Side-chain replacements in a minibinder against an Alicyclobacillus four helix bundle protein

The target was a four helix bundle protein from Alicyclobacillus: MKLCQDVYALTRKFPKNEIYALGSQGQRSSSSVPLNISESCGFQLYPRKKMMFLSNALGSLQETRCFLQLSLDLGYIDIETHTKLDKESDELIRMLVGMIKRVKSQIA

The starting binder, and first parent, was: GLEGLSPGEKAAALEEFKRRPRKFDKSDEHKRIVAELHRRVAEFVFSDKDLSAEEILAGLEQIQKDFLQAHYEADLAVP

The predicted pose of the binder on its target:
Amino acid sequence: MKLCQDVYALTRKFPKNEIYALGSQGQRSSSSVPLNISESCGFQLYPRKKMMFLSNALGSLQETRCFLQLSLDLGYIDIETHTKLDKESDELIRMLVGMIKRVKSQIA
Amino acid sequence: GLEGLSPGEKAAALEEFKRRPRKFDKSDEHKRIVAELHRRVAEFVFSDKDLSAEEILAGLEQIQKDFLQAHYEADLAVP
């Protein structure tokens, strides 16, 4: 997934004291997004379980957005990089919200 | 707590925050802050309310602001 790849590339440029602190936090949260979406795809006939994985994916994506803003505020990334990745994050958020609402209608 | 800090005090604390090594993913306080973010996101996902996409996005924006504020306050409180 493009967002996760971009986060890994970005964190390699962090100061060495941050690579294994803030950088690893962002790598973990961003990689959890595609893993939870993929897990949810295995539960098309089990909407409550699919919802659990979509909820986890949205939470990890929100954590990634927070990591990106913190990285900008601390000066580890520039505004152009933040804008690009925030746009990627926003696109994924809108997709996940749509998926959640669609699955939620199957439970009602 | 540190909620009452003036703008100058918050600016100074941010500069100190930048200078210190971080252990965000290992501290109990940072784990609690991350858990709260996930709890609030799940609250939207499993809500019985029929929220619009715009309402969900606005709530996520507020969750981001609260997470960042709590994160900075936790690091300021380190002795």

None of these binders was made or assayed; all structures and binding effects are predictions.

The first variant had leucine in place of binder Pro21, which had no lasting contact with the target. Predicted affinity was essentially unchanged, and the parent was kept. The leucine reached target Phe67, but contacts with target Gln62 and a salt bridge to target Lys101 were lost, perhaps offsetting the gain.

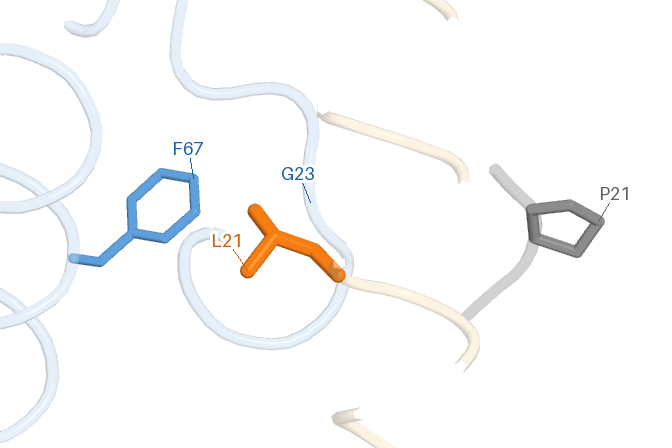
Leucine (orange) in place of binder Pro21 (gray, overlaid on the new pose), with target Gly23 and Phe67 in blue. These views use one predicted model apiece and draw its polar contacts as dashes; the text counts only contacts that most of the models share.

Next came glutamine in place of binder Lys18, which lay against target Leu74. This variant was predicted to bind about as tightly as the parent and was set aside. Glutamine found no steady partner, suggesting that the lysine's contact contributed little.

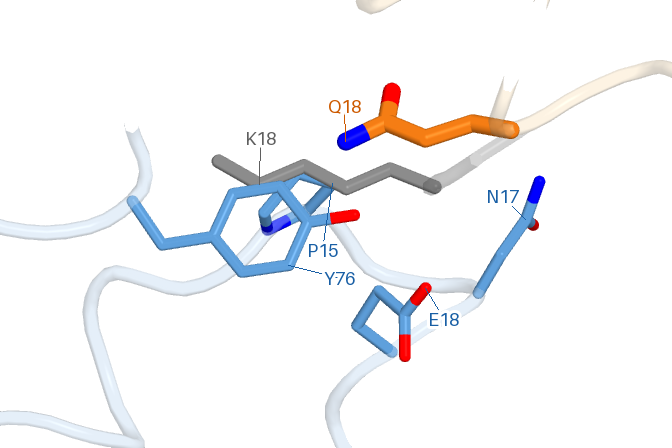
Glutamine in place of binder Lys18, with target Pro15, Asn17, Glu18 and Tyr76.

Three replacements came together: lysine in place of Leu37, glutamine in place of Ser47 and tryptophan in place of Leu57. The leucines had touched target Gln62 and Arg94, respectively, and the serine shared a backbone hydrogen bond with target Lys104. The combination was expected to reduce affinity sharply and was dropped. Lys37 lay against target Glu63, which lost its hydrogen bond to binder His38, while Trp57 met target Asp90 and Ile93, and Gln47 kept the backbone bond. Either the new charge or the bulky ring may have disturbed the fit.

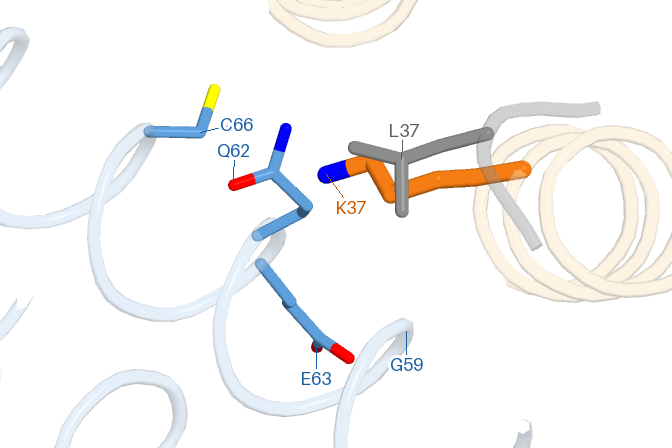
Lysine in place of binder Leu37, with target Gly59, Gln62, Glu63 and Cys66.

Another variant put serine in place of Leu37, beside target Gln62, and methionine in place of His71, which rested on target Leu70. Predicted affinity hardly moved, so the parent stayed. Serine only grazed Gln62, and methionine settled against target Cys66. A large hydrophobic residue at binder position 37 seemed dispensable, unless the methionine compensated.

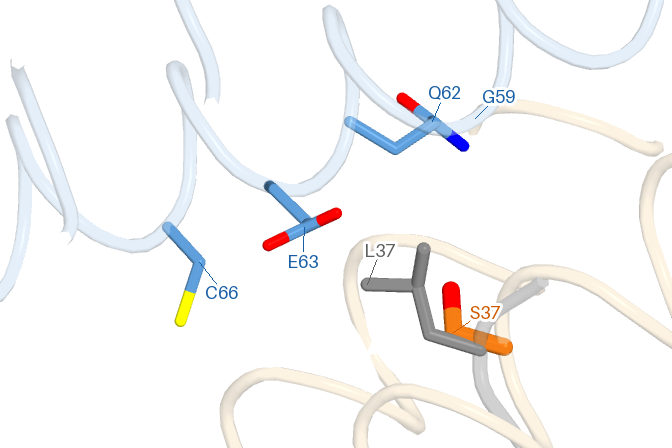
Serine in place of binder Leu37, with target Gly59, Gln62, Glu63 and Cys66.

Binder Leu60, in the third helix, touched target Gln62 and shared a backbone hydrogen bond with it. With tyrosine in place of Leu60, the variant was predicted to bind more weakly and was discarded. Tyrosine kept both interactions and added target Leu58, but binder Val41 and His71 lost contacts with target Gln62 and Leu70. The large ring may have wedged the helices out of their preferred fit.

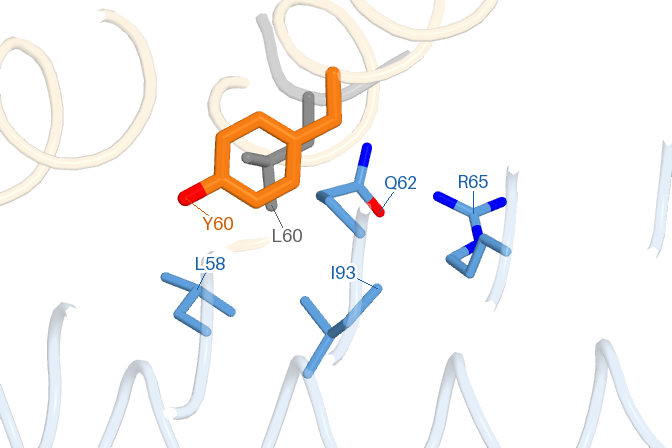
Tyrosine in place of binder Leu60, with target Leu58, Gln62, Arg65 and Ile93.

Isoleucine in place of Phe24 altered a residue of the binder's first helix that had no regular target partner. It was expected to leave affinity much the same and was not retained. Isoleucine made no steady contact either, which probably explains the indifference.

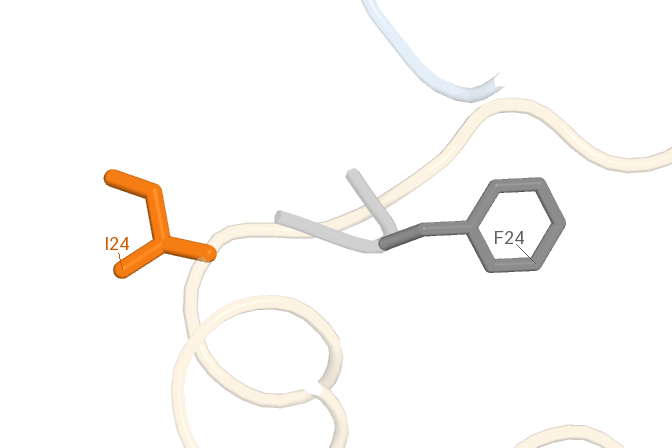
Isoleucine in place of binder Phe24, with no target residue near enough to draw.

The next variant combined isoleucine in place of Lys18, methionine in place of Val45 and lysine in place of Leu68. Lys18 had touched target Leu74; Val45, target Met51, Ser55 and Ile100; and Leu68, target Gln69 and Leu70. Predicted affinity decreased greatly, and the parent stood. Ile18 now met target Ala21, Met45 lay on target Leu58 and Ile100, and Lys68 traded Leu70 for a salt bridge to target Asp73. Salt bridges to target Glu18 and Lys101 disappeared, suggesting a broad shift that cannot be assigned to one replacement.

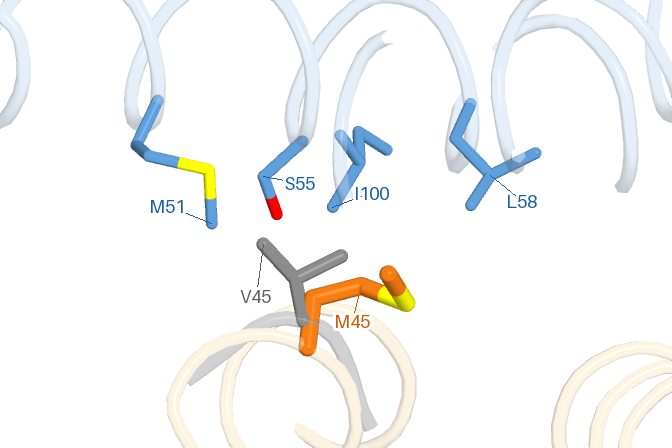
Methionine in place of binder Val45, with target Met51, Ser55, Leu58 and Ile100.

Asparagine in place of Phe24 put a polar group at a binder position lacking steady target contact. The variant was expected to be neither a stronger nor a weaker binder and was left behind. Asparagine merely brushed target Gln25, consistent with a peripheral position that accepts quite different side chains.

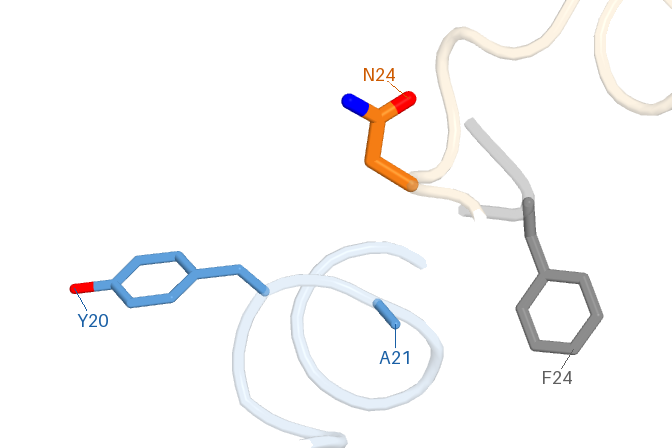
Asparagine in place of binder Phe24, with target Tyr20 and Ala21.

In a binder loop, Leu51 shared a backbone hydrogen bond with target Lys101. Aspartate in place of Leu51 made no appreciable difference to predicted affinity, and the parent remained. The bond survived, presumably because a main-chain interaction depends little on the side chain.

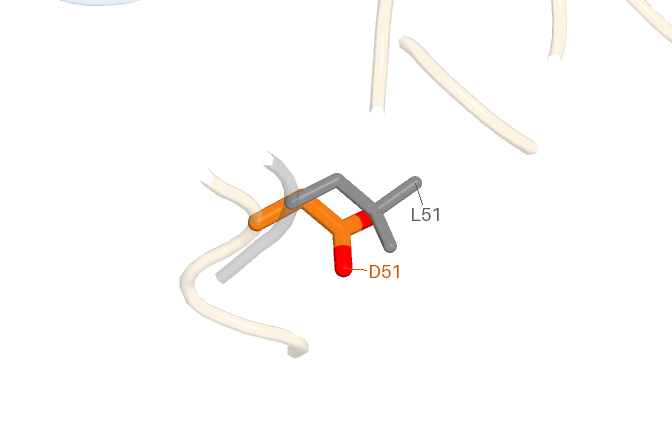
Aspartate in place of binder Leu51, with no target residue close enough to show.

The following variant carried tyrosine in place of Phe17, leucine in place of Asp25 and valine in place of Phe44. Phe17 had rested on target Leu70 and Leu74, whereas Asp25 and Phe44 only skimmed target Gln25 and Lys104, respectively. The set was predicted to boost binding, and this variant became the parent. Leu25 nestled against target Ala21, Leu22 and Gln25, while Tyr17 kept only Leu74 and Val44 stayed marginal. Covering a largely nonpolar patch with leucine, which sheds water more easily than aspartate, is a plausible reason, although that replacement was never tested alone.

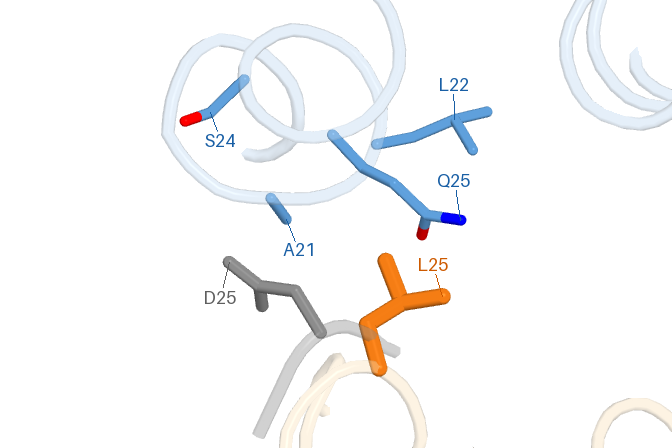
Leucine in place of binder Asp25, with target Ala21, Leu22, Ser24 and Gln25.

Near the binder's C terminus, isoleucine was put in place of Asp75, which had only glancing contact with target Leu70. Predicted affinity increased, and the replacement was carried forward. Isoleucine had no steady target contact, although binder Tyr17 and Pro21 now engaged target Glu18, which lost its salt bridge to binder Arg22. These contacts do not clearly explain the gain.

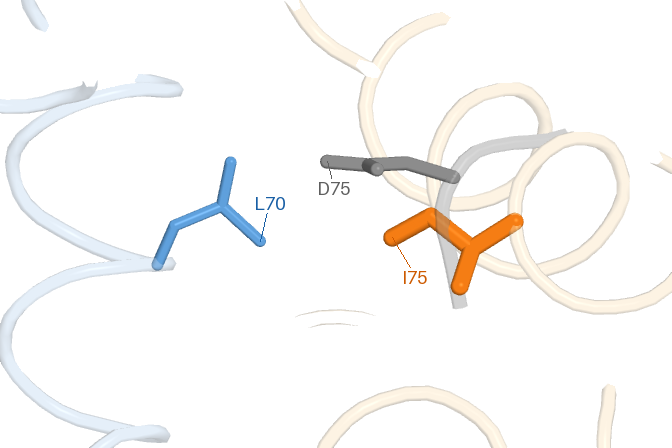
Isoleucine in place of binder Asp75, with target Leu70.

Binder His38 lay over target Gly59 and hydrogen-bonded to target Glu63. With arginine in place of His38, the variant was predicted to bind about equally well and was not adopted. Arginine formed a salt bridge with Glu63 and hydrogen bonds to target Ser60 and the backbone of target Asn56. The cost of desolvating and ordering a long charged side chain may have cancelled these gains, as may the loss of binder Gln64's contacts with target Gln62.

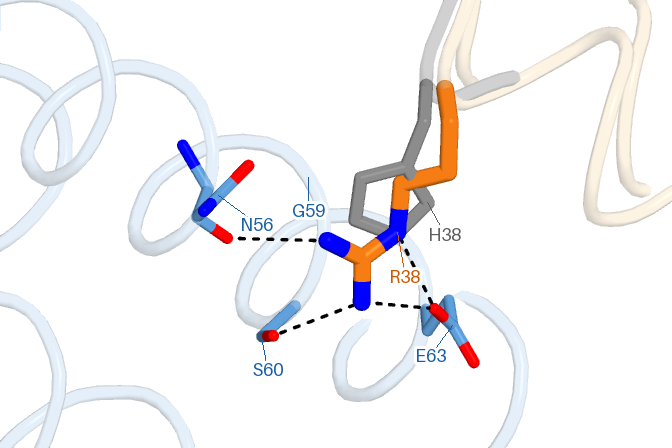
Arginine in place of binder His38, with target Asn56, Gly59, Ser60 and Glu63.

Phenylalanine in place of Tyr17 was then paired with leucine in place of Pro21. Both old residues touched target Glu18; the tyrosine also hydrogen-bonded to it and lay on target Leu74. The pair was expected to enhance affinity and passed into the parent. Phe17 kept Leu74, Leu21 met target Leu22, and binder Lys18 and Arg22 gained contacts with target Tyr76 and with target Asn17 and Glu18, respectively. Leu21 alone had been neutral in the starting binder, so it may have needed Leu25 a helical turn away, though the restored phenylalanine could also be responsible.

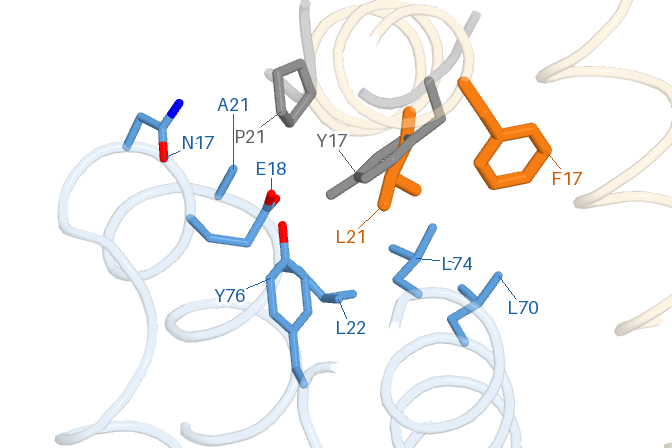
Phenylalanine and leucine in place of binder Tyr17 and Pro21, with target residues including Glu18, Leu22 and Leu74.

Lysine in place of Arg20, which had no consistent target partner, accompanied leucine in place of binder Phe67, which covered target Glu63 and Cys66. Predicted affinity held level, and neither was kept. Leu67 touched target Gln62 and Cys66, so a smaller hydrophobic side chain apparently sufficed.

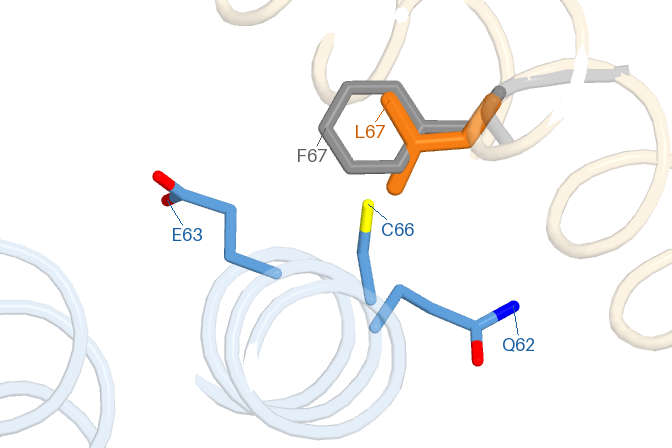
Leucine in place of binder Phe67, with target Gln62, Glu63 and Cys66.

A further variant had alanine in place of Leu14, arginine in place of Gln64 and proline in place of Phe67. Leu14 had touched target Leu74; Gln64, target Gln62 and Arg65; and Phe67, target Glu63 and Cys66. Together they were predicted to diminish binding and were rejected. Ala14 lost its contact, Arg64 brought positive charge close to target Arg65, and Pro67 scarcely reached Cys66. Lost packing, charge repulsion and proline's tendency to disrupt a helix could each have contributed.

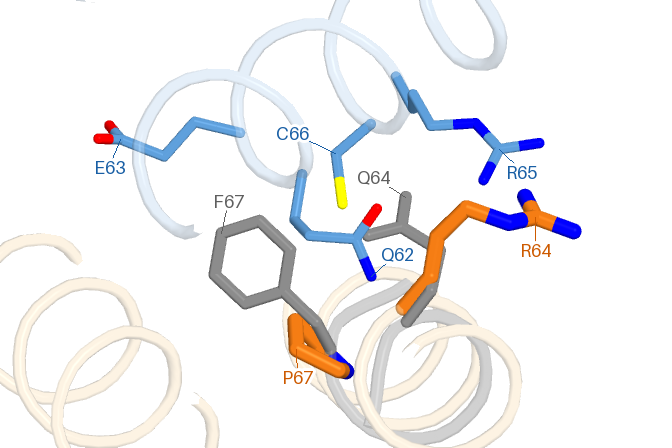
Arginine and proline in place of binder Gln64 and Phe67, with target Gln62, Glu63, Arg65 and Cys66.

Histidine was tried in place of Leu60, which in this parent lay on target Leu58 and shared a backbone hydrogen bond with target Gln62. The variant was expected to be a comparable binder, and leucine stayed. Histidine preserved both interactions; its smaller ring may have fitted where tyrosine's had not.

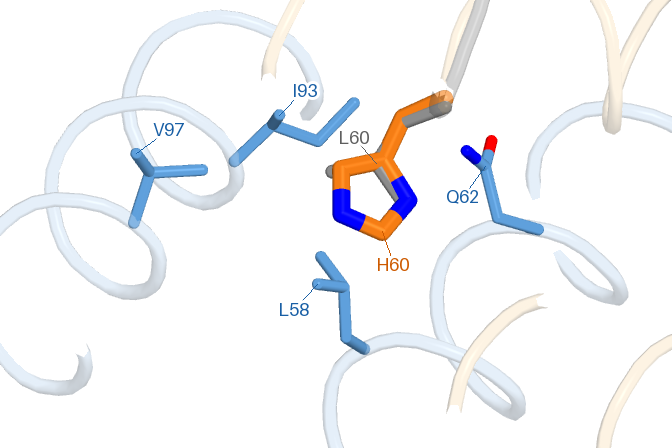
Histidine in place of binder Leu60, with target Leu58, Gln62, Ile93 and Val97.

Serine in place of Pro7, which had no stable target contact, came with alanine in place of His71, by now resting on target Cys66. Little change in affinity was predicted, and the parent was retained. Alanine hardly reached Cys66, but binder Leu68 picked up that contact, possibly making up the difference.

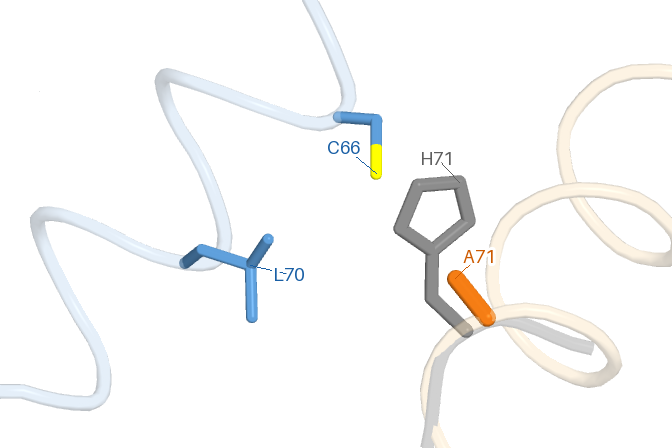
Alanine in place of binder His71, with target Cys66 and Leu70.

Another set placed tryptophan in place of His30, alanine in place of Val45 and phenylalanine in place of Leu68. His30 had grazed target Gln25, Val45 had touched target Ser55 and Ile100, and Leu68 had met target Gln69. This variant was expected to be a weaker binder and went no further. Trp30 lay against Gln25 and Phe68 added target Cys66, but Ala45 lost Ser55, and binder Asp50 lost its salt bridge to target Lys101. Alanine may have underfilled a site suited to valine, although either new ring could share the blame.

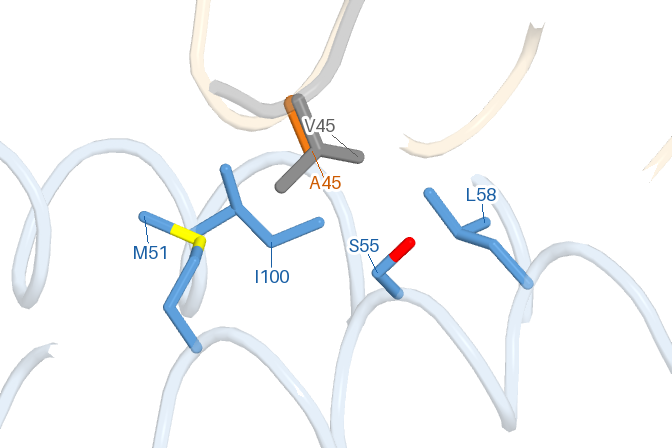
Alanine in place of binder Val45, with target Met51, Ser55, Leu58 and Ile100.

Binder Gln64 touched target Gln62 and Arg65 and hydrogen-bonded to the Gln62 backbone. Methionine in place of Gln64 left predicted affinity about where it was, and the parent was unchanged. Methionine gave up the hydrogen bond but kept both neighbors and added target Cys66, so nonpolar contact seemingly substituted for the polar one.

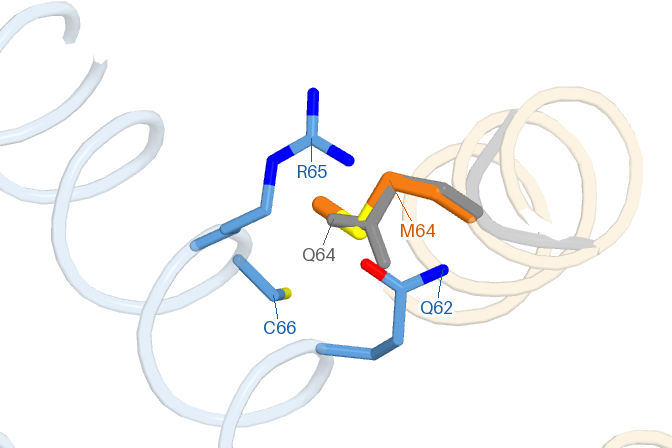
Methionine in place of binder Gln64, with target Gln62, Arg65 and Cys66.

The best design overall had leucine in place of both Pro21 and Asp25, valine in place of Phe44 and isoleucine in place of Asp75. It was predicted to bind far more tightly than the starting binder, with a confidently modelled interface. Its sequence was: GLEGLSPGEKAAALEEFKRRLRKFLKSDEHKRIVAELHRRVAEVVFSDKDLSAEEILAGLEQIQKDFLQAHYEAILAVP

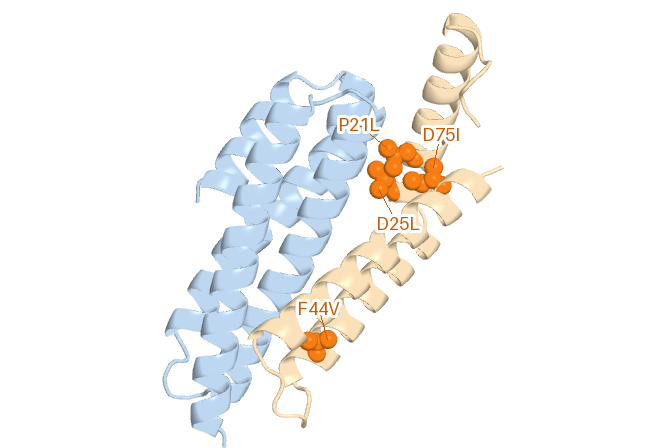
The final complex, with the target pale blue, the binder pale orange and side chains that differ from the start as orange spheres.

Against this target, the predictions favored a hydrophobic face on the binder's first helix: Leu14 and Phe17 on target Leu74, and Leu21 and Leu25 around target Leu22, with Arg22 nearby forming a salt bridge to target Glu18. They also favored isoleucine over aspartate at binder position 75, for unclear reasons. Further nonpolar contact came from binder Val45 and Phe46 on target Met51, Met52, Ser55 and Ile100, binder Ile56 and Leu57 on target Val97, and binder Val41 and Leu60 on target Leu58. Binder His38, Asp50, Glu61 and Tyr72 supplied polar partners for target Glu63, Lys101, Arg65 and Asp73, respectively.

Along the binder's third helix, the predictions accepted leucine or histidine at position 60 but disfavored tyrosine, and accepted uncharged glutamine or methionine at 64 and hydrophobic phenylalanine or leucine at 67. On evidence from combined replacements only, they argued against lysine at 37, methionine or alanine at 45, tryptophan at 57, arginine at 64, proline at 67, and lysine or phenylalanine at 68. Added hydrogen bonds and salt bridges did not reliably raise predicted affinity; nonpolar side chains sized to their sites appeared the better choice.